# Nanobody mutations against a Clostridium DUF4116 protein

The target is a DUF4116 domain-containing protein from Clostridium: MEENLNIIQKDPYFIKNIDNPTDEMCLCAVRNAWNAVKFIKNPSMEVMEEAVKNRGWALQFIKLPPYEIQKLAIQRDADSIRYLREPSLELQLMAVQRDWSVLKYIENPFLEVEKVAINKNEEAMRYITNLNEEKLRVFVVENIKIVKYIDEYNKKQLLDTIQFKLGEENVDNKYVIDFIECEALKFNRVKFIHKHGSKKAKQILVDYKLGT

The starting nanobody, numbered sequentially along its chain: QVQLQESGGGLVQAGGSLRLSCTTSGFTFLISVVSWFRQAPGEEREFVGAIRTYTPATYYADSVKGRFTISRDNAKNTFYLQMNSLKTEDTAVYYCAAIIFAASTDFDESQVNYWGQGTQVTVSS

Backbone model:
């Protein structure tokens, strides 16, 4: 028993040669090599926790992982979500909030997950599938910079949506500044804010001009 | 804007049922979550339940689980709160609420973007 622990400490993959290893042997193995969990049949909760805390990618070697193990793996490495077949909405949101680019690993993501990724970075548009006019308007509200990734759109619906967002009394500074700087929009954006913007949007424009 | 109008409140005896409606208008495609809150006199507003607009996911406070059901009629932009087995403790003003950006599965009133006016529900013994 103690002789096996010494061997596993130096060579964690030796665990595959042990029939019915103890939890202590399994913990020793995964502490020294996270992917040693691949060779552990029916790992205990503690063994699974230790493996995914060491590296979230250990999730790929755990069959039918408990939800708490899935969560720990994603907390450790957001791209561990690629090893889940149908991750919950909570897990998808957790992963994308930490690293928007992991959206590429999520098959059929929820709209809320796509919105988070788009809000974080407009390049997430490259990972959007099944884009339609309704989704496009939703994403424009989240991040005006996505307009550089679209070839065709209903111009009236796009402008109505931008007018709605800029007309909000609580519109955020970042959105207004991004709109002002959005050269992909081939019209006079300053005049657009003057005509359609809320009091706050107009104040942000004034502050922007004074700071430039 | 997004607008919400509740209806269907009233007086009902304990053990009875009541159905509240929330009609949404304006830029309704922006709504990610419709939720119900309630406030009894002298108390804080509390979460009752929620429904996501783009998935068939519903959520309920423990105090109403099994008794209340949230549903929607997509054709009418209307959401329903079916309240069964009503108790006197359910007496409150009920509010419909809209959340535009739902980055978590926890719903509290700090996430609400638009509120309805509220409708009174009174449960008598």

All structures and mutation effects here come from computer predictions, not measurements.

1. Q: The nanobody's F27, in CDR1, rests against target F164. What does F27V do? A: Computed binding goes down, and the mutant has no reliable placement on the target. Valine may be too short to replace the ring. The starting design remains the current lead.

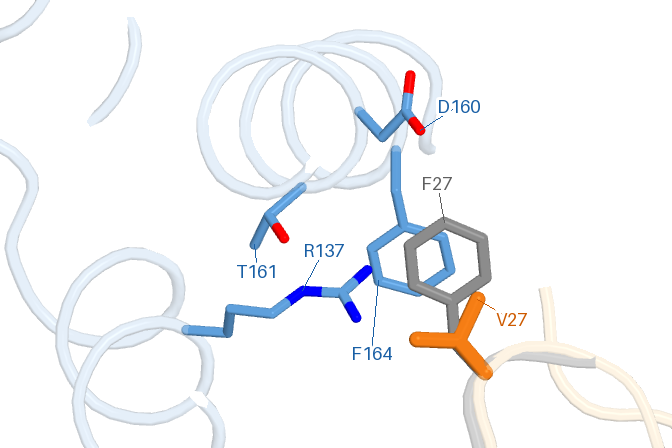
F27V laid onto the earlier pose, with the old side chain gray, the new one orange, and target R137, D160, T161 and F164 blue. Each close-up shows one of several predicted models, with close polar atoms joined by dashes; the discussion ignores those that don't recur across predictions.

2. Q: In CDR3, I100 hydrogen-bonds through its backbone to target K115. What happens with I100F? A: Computed binding rises sharply, making this the current lead. F100 keeps the backbone bond and also meets target F164, so contact between the two aromatic rings probably explains the gain.

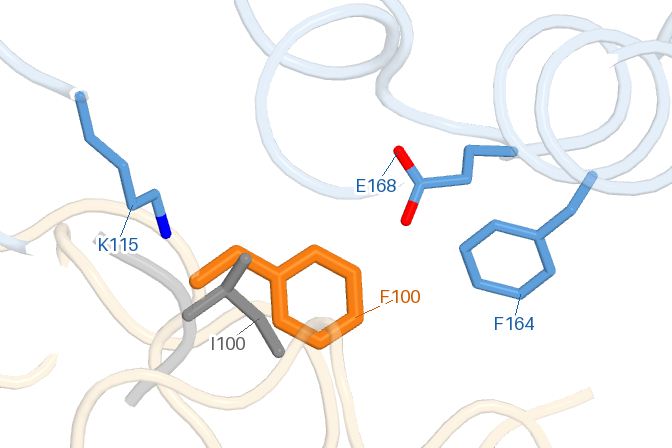
I100F with target K115, F164 and E168.

3. Q: Nanobody F29 touches target R137 and T161, F101 touches target V116, N119 and E142, and Y114 lies against target F164 while hydrogen-bonding to E168. How does F29E+F101W+Y114V fare? A: Computed binding falls steeply, with no dependable pose. Two aromatic contacts are removed and a third ring is enlarged, and any of these could be responsible.

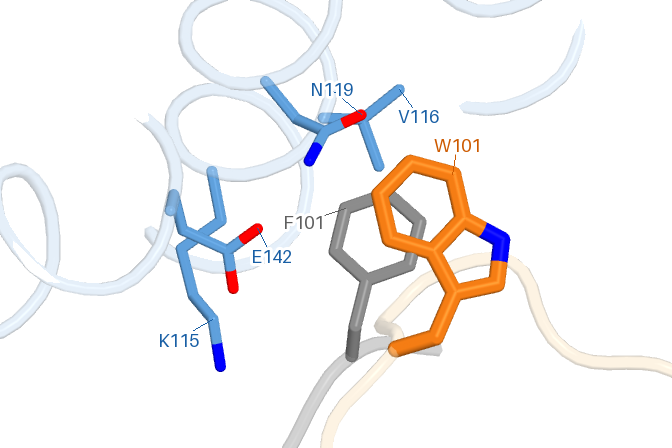
F101W with target K115, V116, N119 and E142.

4. Q: In the current lead, F27 contacts target D160, T161 and F164, Y54 in CDR2 contacts target L111, and F100 engages target K115 and F164. What about F27L+Y54G+F100E? A: There is a large drop in computed binding, and the nanobody sits differently. L27 still reaches F164, but G54 has no consistent partner and E100 only grazes K115. Losing three rings probably costs too much packing, though their shares cannot be separated.

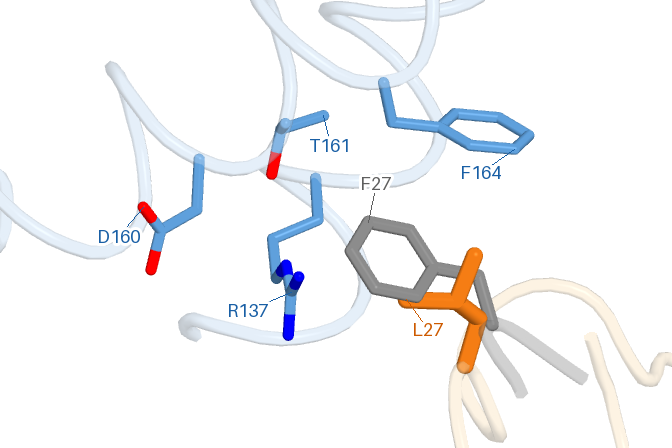
F27L with target R137, D160, T161 and F164.

5. Q: Nanobody Y54 leans on target L111. What is the effect of Y54T alone? A: Computed binding goes far down, and no convincing pose emerges. Threonine retains a hydroxyl but lacks the ring, suggesting that tyrosine's reach and broad surface matter beside this leucine.

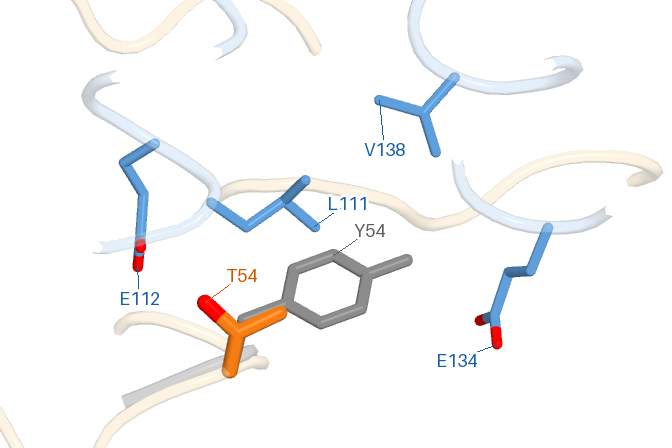
Y54T laid onto the earlier pose, with target L111, E112, E134 and V138.

6. Q: S32 in CDR1 hydrogen-bonds to target K115. What does S32Q change? A: It sends computed binding sharply down and leaves the pose uncertain. Glutamine can also form hydrogen bonds, so the trouble may be fitting its longer side chain into the space serine occupies.

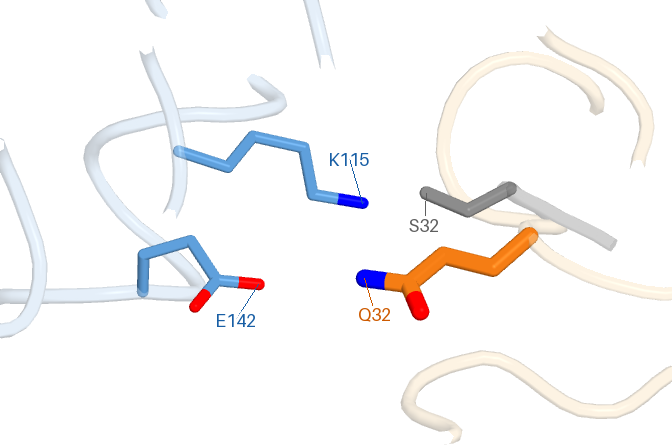
S32Q with target K115 and E142.

7. Q: A103 in CDR3 sits against target V116. How does A103G compare? A: Computed binding is much lower. G103 makes a backbone hydrogen bond to target Q97 but gives up the V116 contact. Removing the methyl group probably sacrifices a small hydrophobic fit and may loosen the loop.

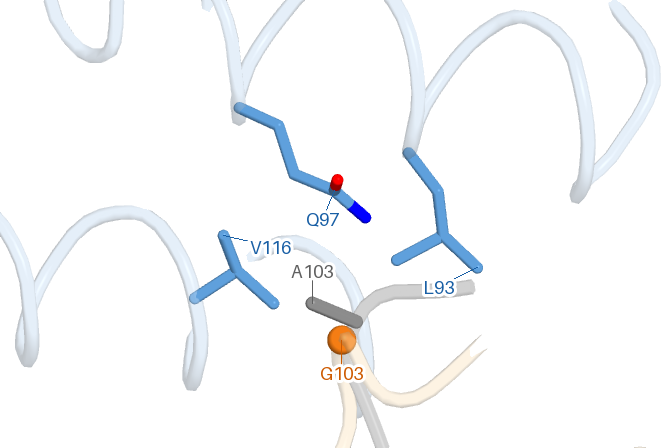
A103G with target L93, Q97 and V116.

8. Q: Y114, at the end of CDR3, touches target F164 and hydrogen-bonds to target E168. What follows from Y114H? A: Computed binding drops a long way, and the nanobody cannot be placed with confidence. Histidine is smaller and may be unable to cover F164 while also reaching E168.

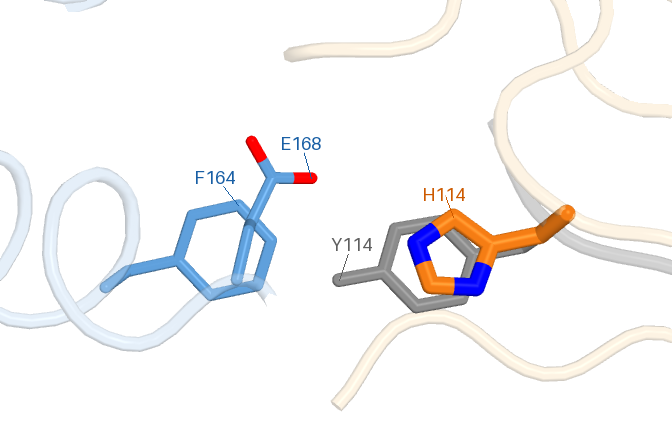
Y114H with target F164 and E168.

9. Q: Nanobody S32 and F100 both bond to target K115, while F100 and A103 rest on target F164 and V116, respectively. What does S32I+F100I+A103P do? A: A steep fall in computed binding comes with no trustworthy pose. The mutant undoes the earlier gain at position 100, removes a hydroxyl and constrains the CDR3 backbone with proline. Each could contribute.

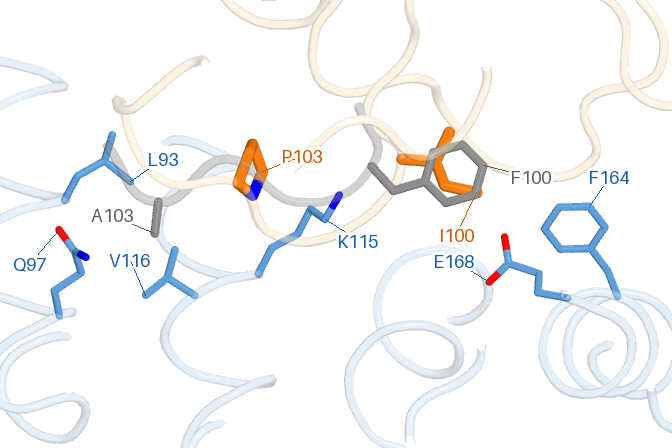
F100I and A103P laid onto the earlier pose, with target L93, Q97, K115, V116, F164 and E168.

10. Q: Nanobody F100 offers its ring to target F164 and its backbone to target K115. What happens with F100R? A: Computed binding goes down heavily. R100 keeps the backbone bond, touches target V141 and forms a salt bridge with E168, but it leaves F164 and lies near the target's positive K165. Elsewhere, nanobody F29 and R52 gain contacts while F27 loses one. The new charge pairing apparently cannot offset lost ring packing and possible repulsion.

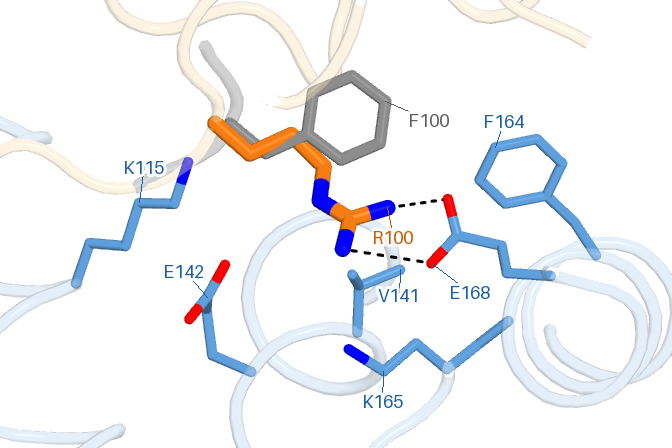
F100R with target K115, V141, E142, F164, K165 and E168.

11. Q: Given those same F100 contacts with target K115 and F164, how does F100Y fare? A: Computed binding ends up far below that of the current lead. The backbone bond survives, but the F164 contact does not. The added hydroxyl may need room or a polar partner, shifting the ring away.

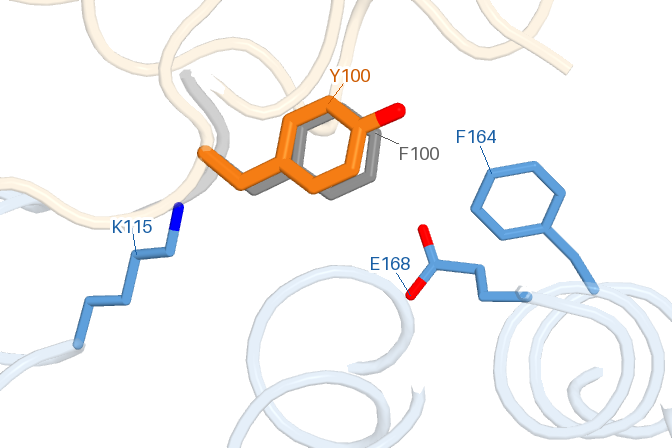
F100Y with target K115, F164 and E168.

12. Q: T55 in CDR2 touches target F110 and hydrogen-bonds to target E112. What does T55A do? A: Computed binding goes up, and this mutant becomes the current lead. A55 still meets F110, while E112 gains a hydrogen bond from nanobody S32 and a salt bridge from R52, which leaves target L89. The smaller side chain may free E112 for these other partners.

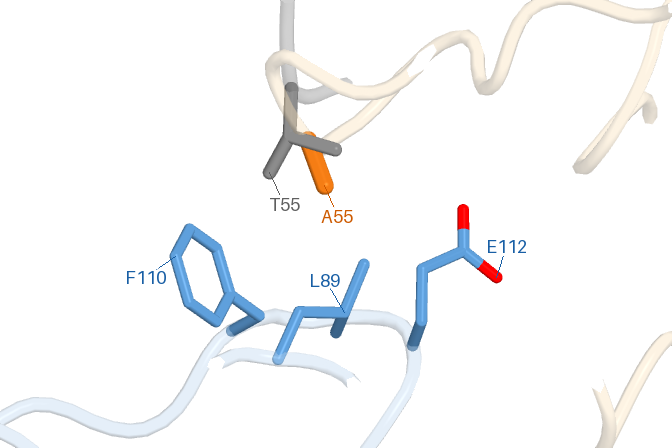
T55A with target L89, F110 and E112.

13. Q: Nanobody A103 now touches target Q97 and V116. What is the effect of A103I? A: Computed binding declines. I103 touches the same residues, so the contacts alone do not explain it. Together with the glycine result, this hints at a space suited to a methyl group.

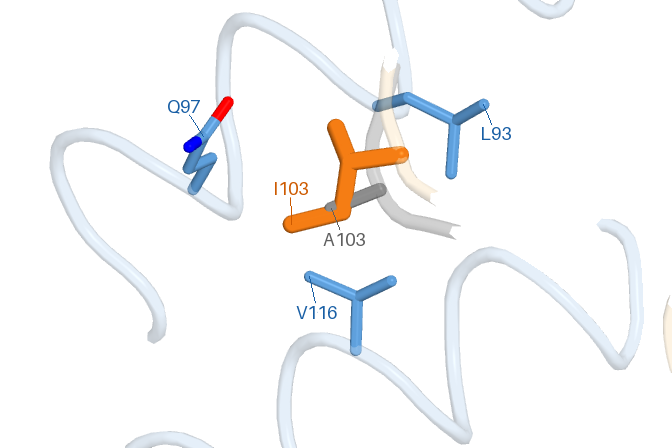
A103I with target L93, Q97 and V116.

14. Q: In CDR2, R52 forms a salt bridge with target E112, T53 has no regular target partner, and Y59 just brushes target L89. What about R52F+T53R+Y59K? A: Computed binding rises, and all three mutations enter the current lead. F52 lies against L89 and E112, while R53 and K59 make no lasting target contact. Nanobody T105 picks up target E90, and A103 loses target V116. Hydrophobic packing by F52 is a plausible cause, as is added positive charge near an acidic surface, but no mutation is tested alone.

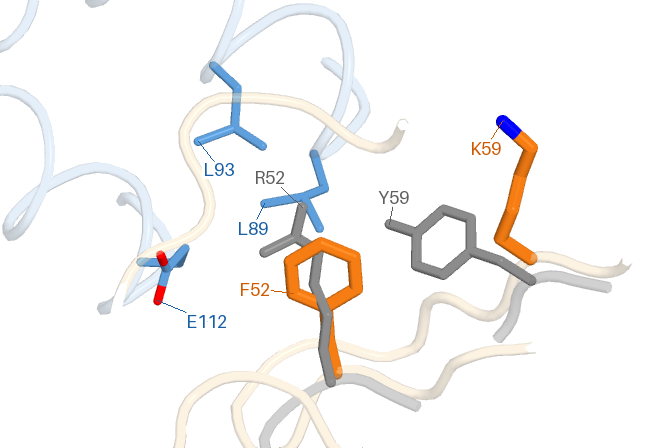
R52F and Y59K with target L89, L93 and E112.

15. Q: F101 in CDR3 lies across target V116, N119 and E142. How does F101R compare? A: Computed binding goes down. R101 retains N119 and E142, adding a salt bridge to the latter, but loses V116. A broad hydrophobic face seems more useful here than a charge pair.

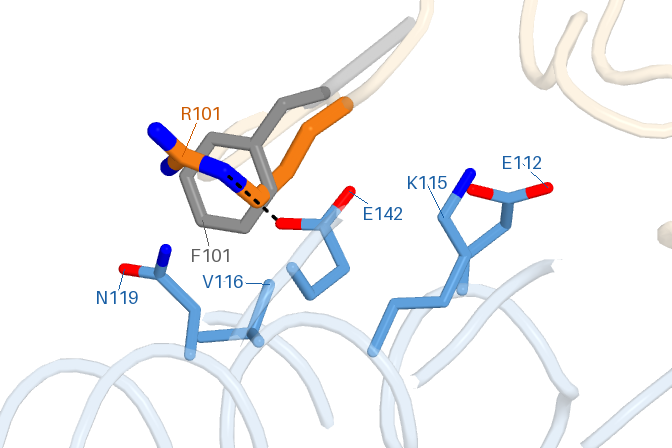
F101R with target E112, K115, V116, N119 and E142.

16. Q: Nanobody F100 still engages target K115 and F164. What does F100Y do alongside the altered CDR2? A: It lowers computed binding. Y100 again keeps only the backbone bond, and nanobody Y114 also loses F164. Contacts shift in CDR1 and CDR2, including a new hydrogen bond from Y54 to target E134, but apparently do not make up for thinner packing around F164.

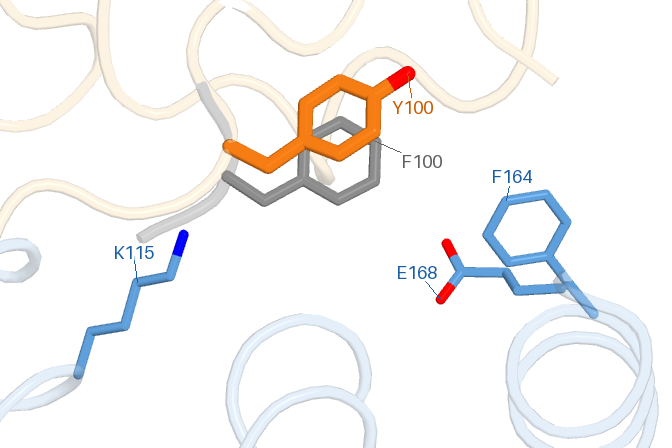
F100Y with target K115, F164 and E168.

17. Q: Nanobody F101 spans target V116, N119 and E142. What happens with F101V? A: Computed binding falls. V101 holds V116 and E142 but misses N119. Nanobody L30, F52 and R53 gain contacts, while F27 loses target D160. Valine is hydrophobic but probably too small to cover the whole patch.

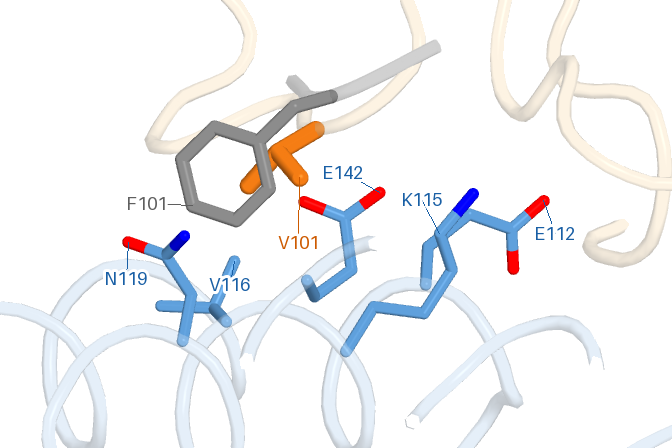
F101V with target E112, K115, V116, N119 and E142.

The best design overall is mutant 14, which carries R52F+T53R+T55A+Y59K+I100F and has a confidently predicted interface, with computed binding far above the start: QVQLQESGGGLVQAGGSLRLSCTTSGFTFLISVVSWFRQAPGEEREFVGAIFRYAPATKYADSVKGRFTISRDNAKNTFYLQMNSLKTEDTAVYYCAAIFFAASTDFDESQVNYWGQGTQVTVSS

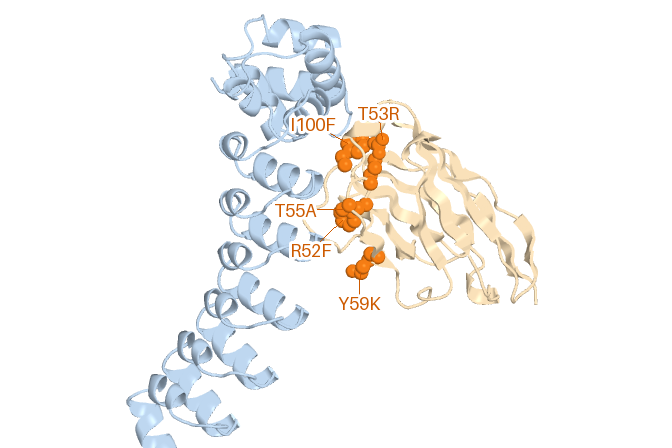
The final complex, with the target pale blue, the nanobody pale orange and side chains that differ from the start as orange spheres.

What does this target want from a binder? The predictions favor a hydrophobic cluster around target F164, supplied by nanobody V2, F27, L30, F100 and Y114. Phenylalanine is preferred at 27 and especially at 100, where isoleucine, tyrosine and arginine all lack the F164 contact. Tyrosine suits 114, where it also bonds to target E168.

Elsewhere, they favor phenylalanine at 101 across target V116, N119 and E142, and tyrosine at 54 against target L111. Small residues complete the fit: serine at 32 for hydrogen bonds to target E112 and K115, alanine at 55 beside target F110, and alanine at 103. F52 against target L89 is supported only together with R53 and K59. The predictions argue against shrinking the rings at 27, 54, 101 or 114, lengthening S32, resizing A103, or trading the ring at 100 or 101 for a salt bridge.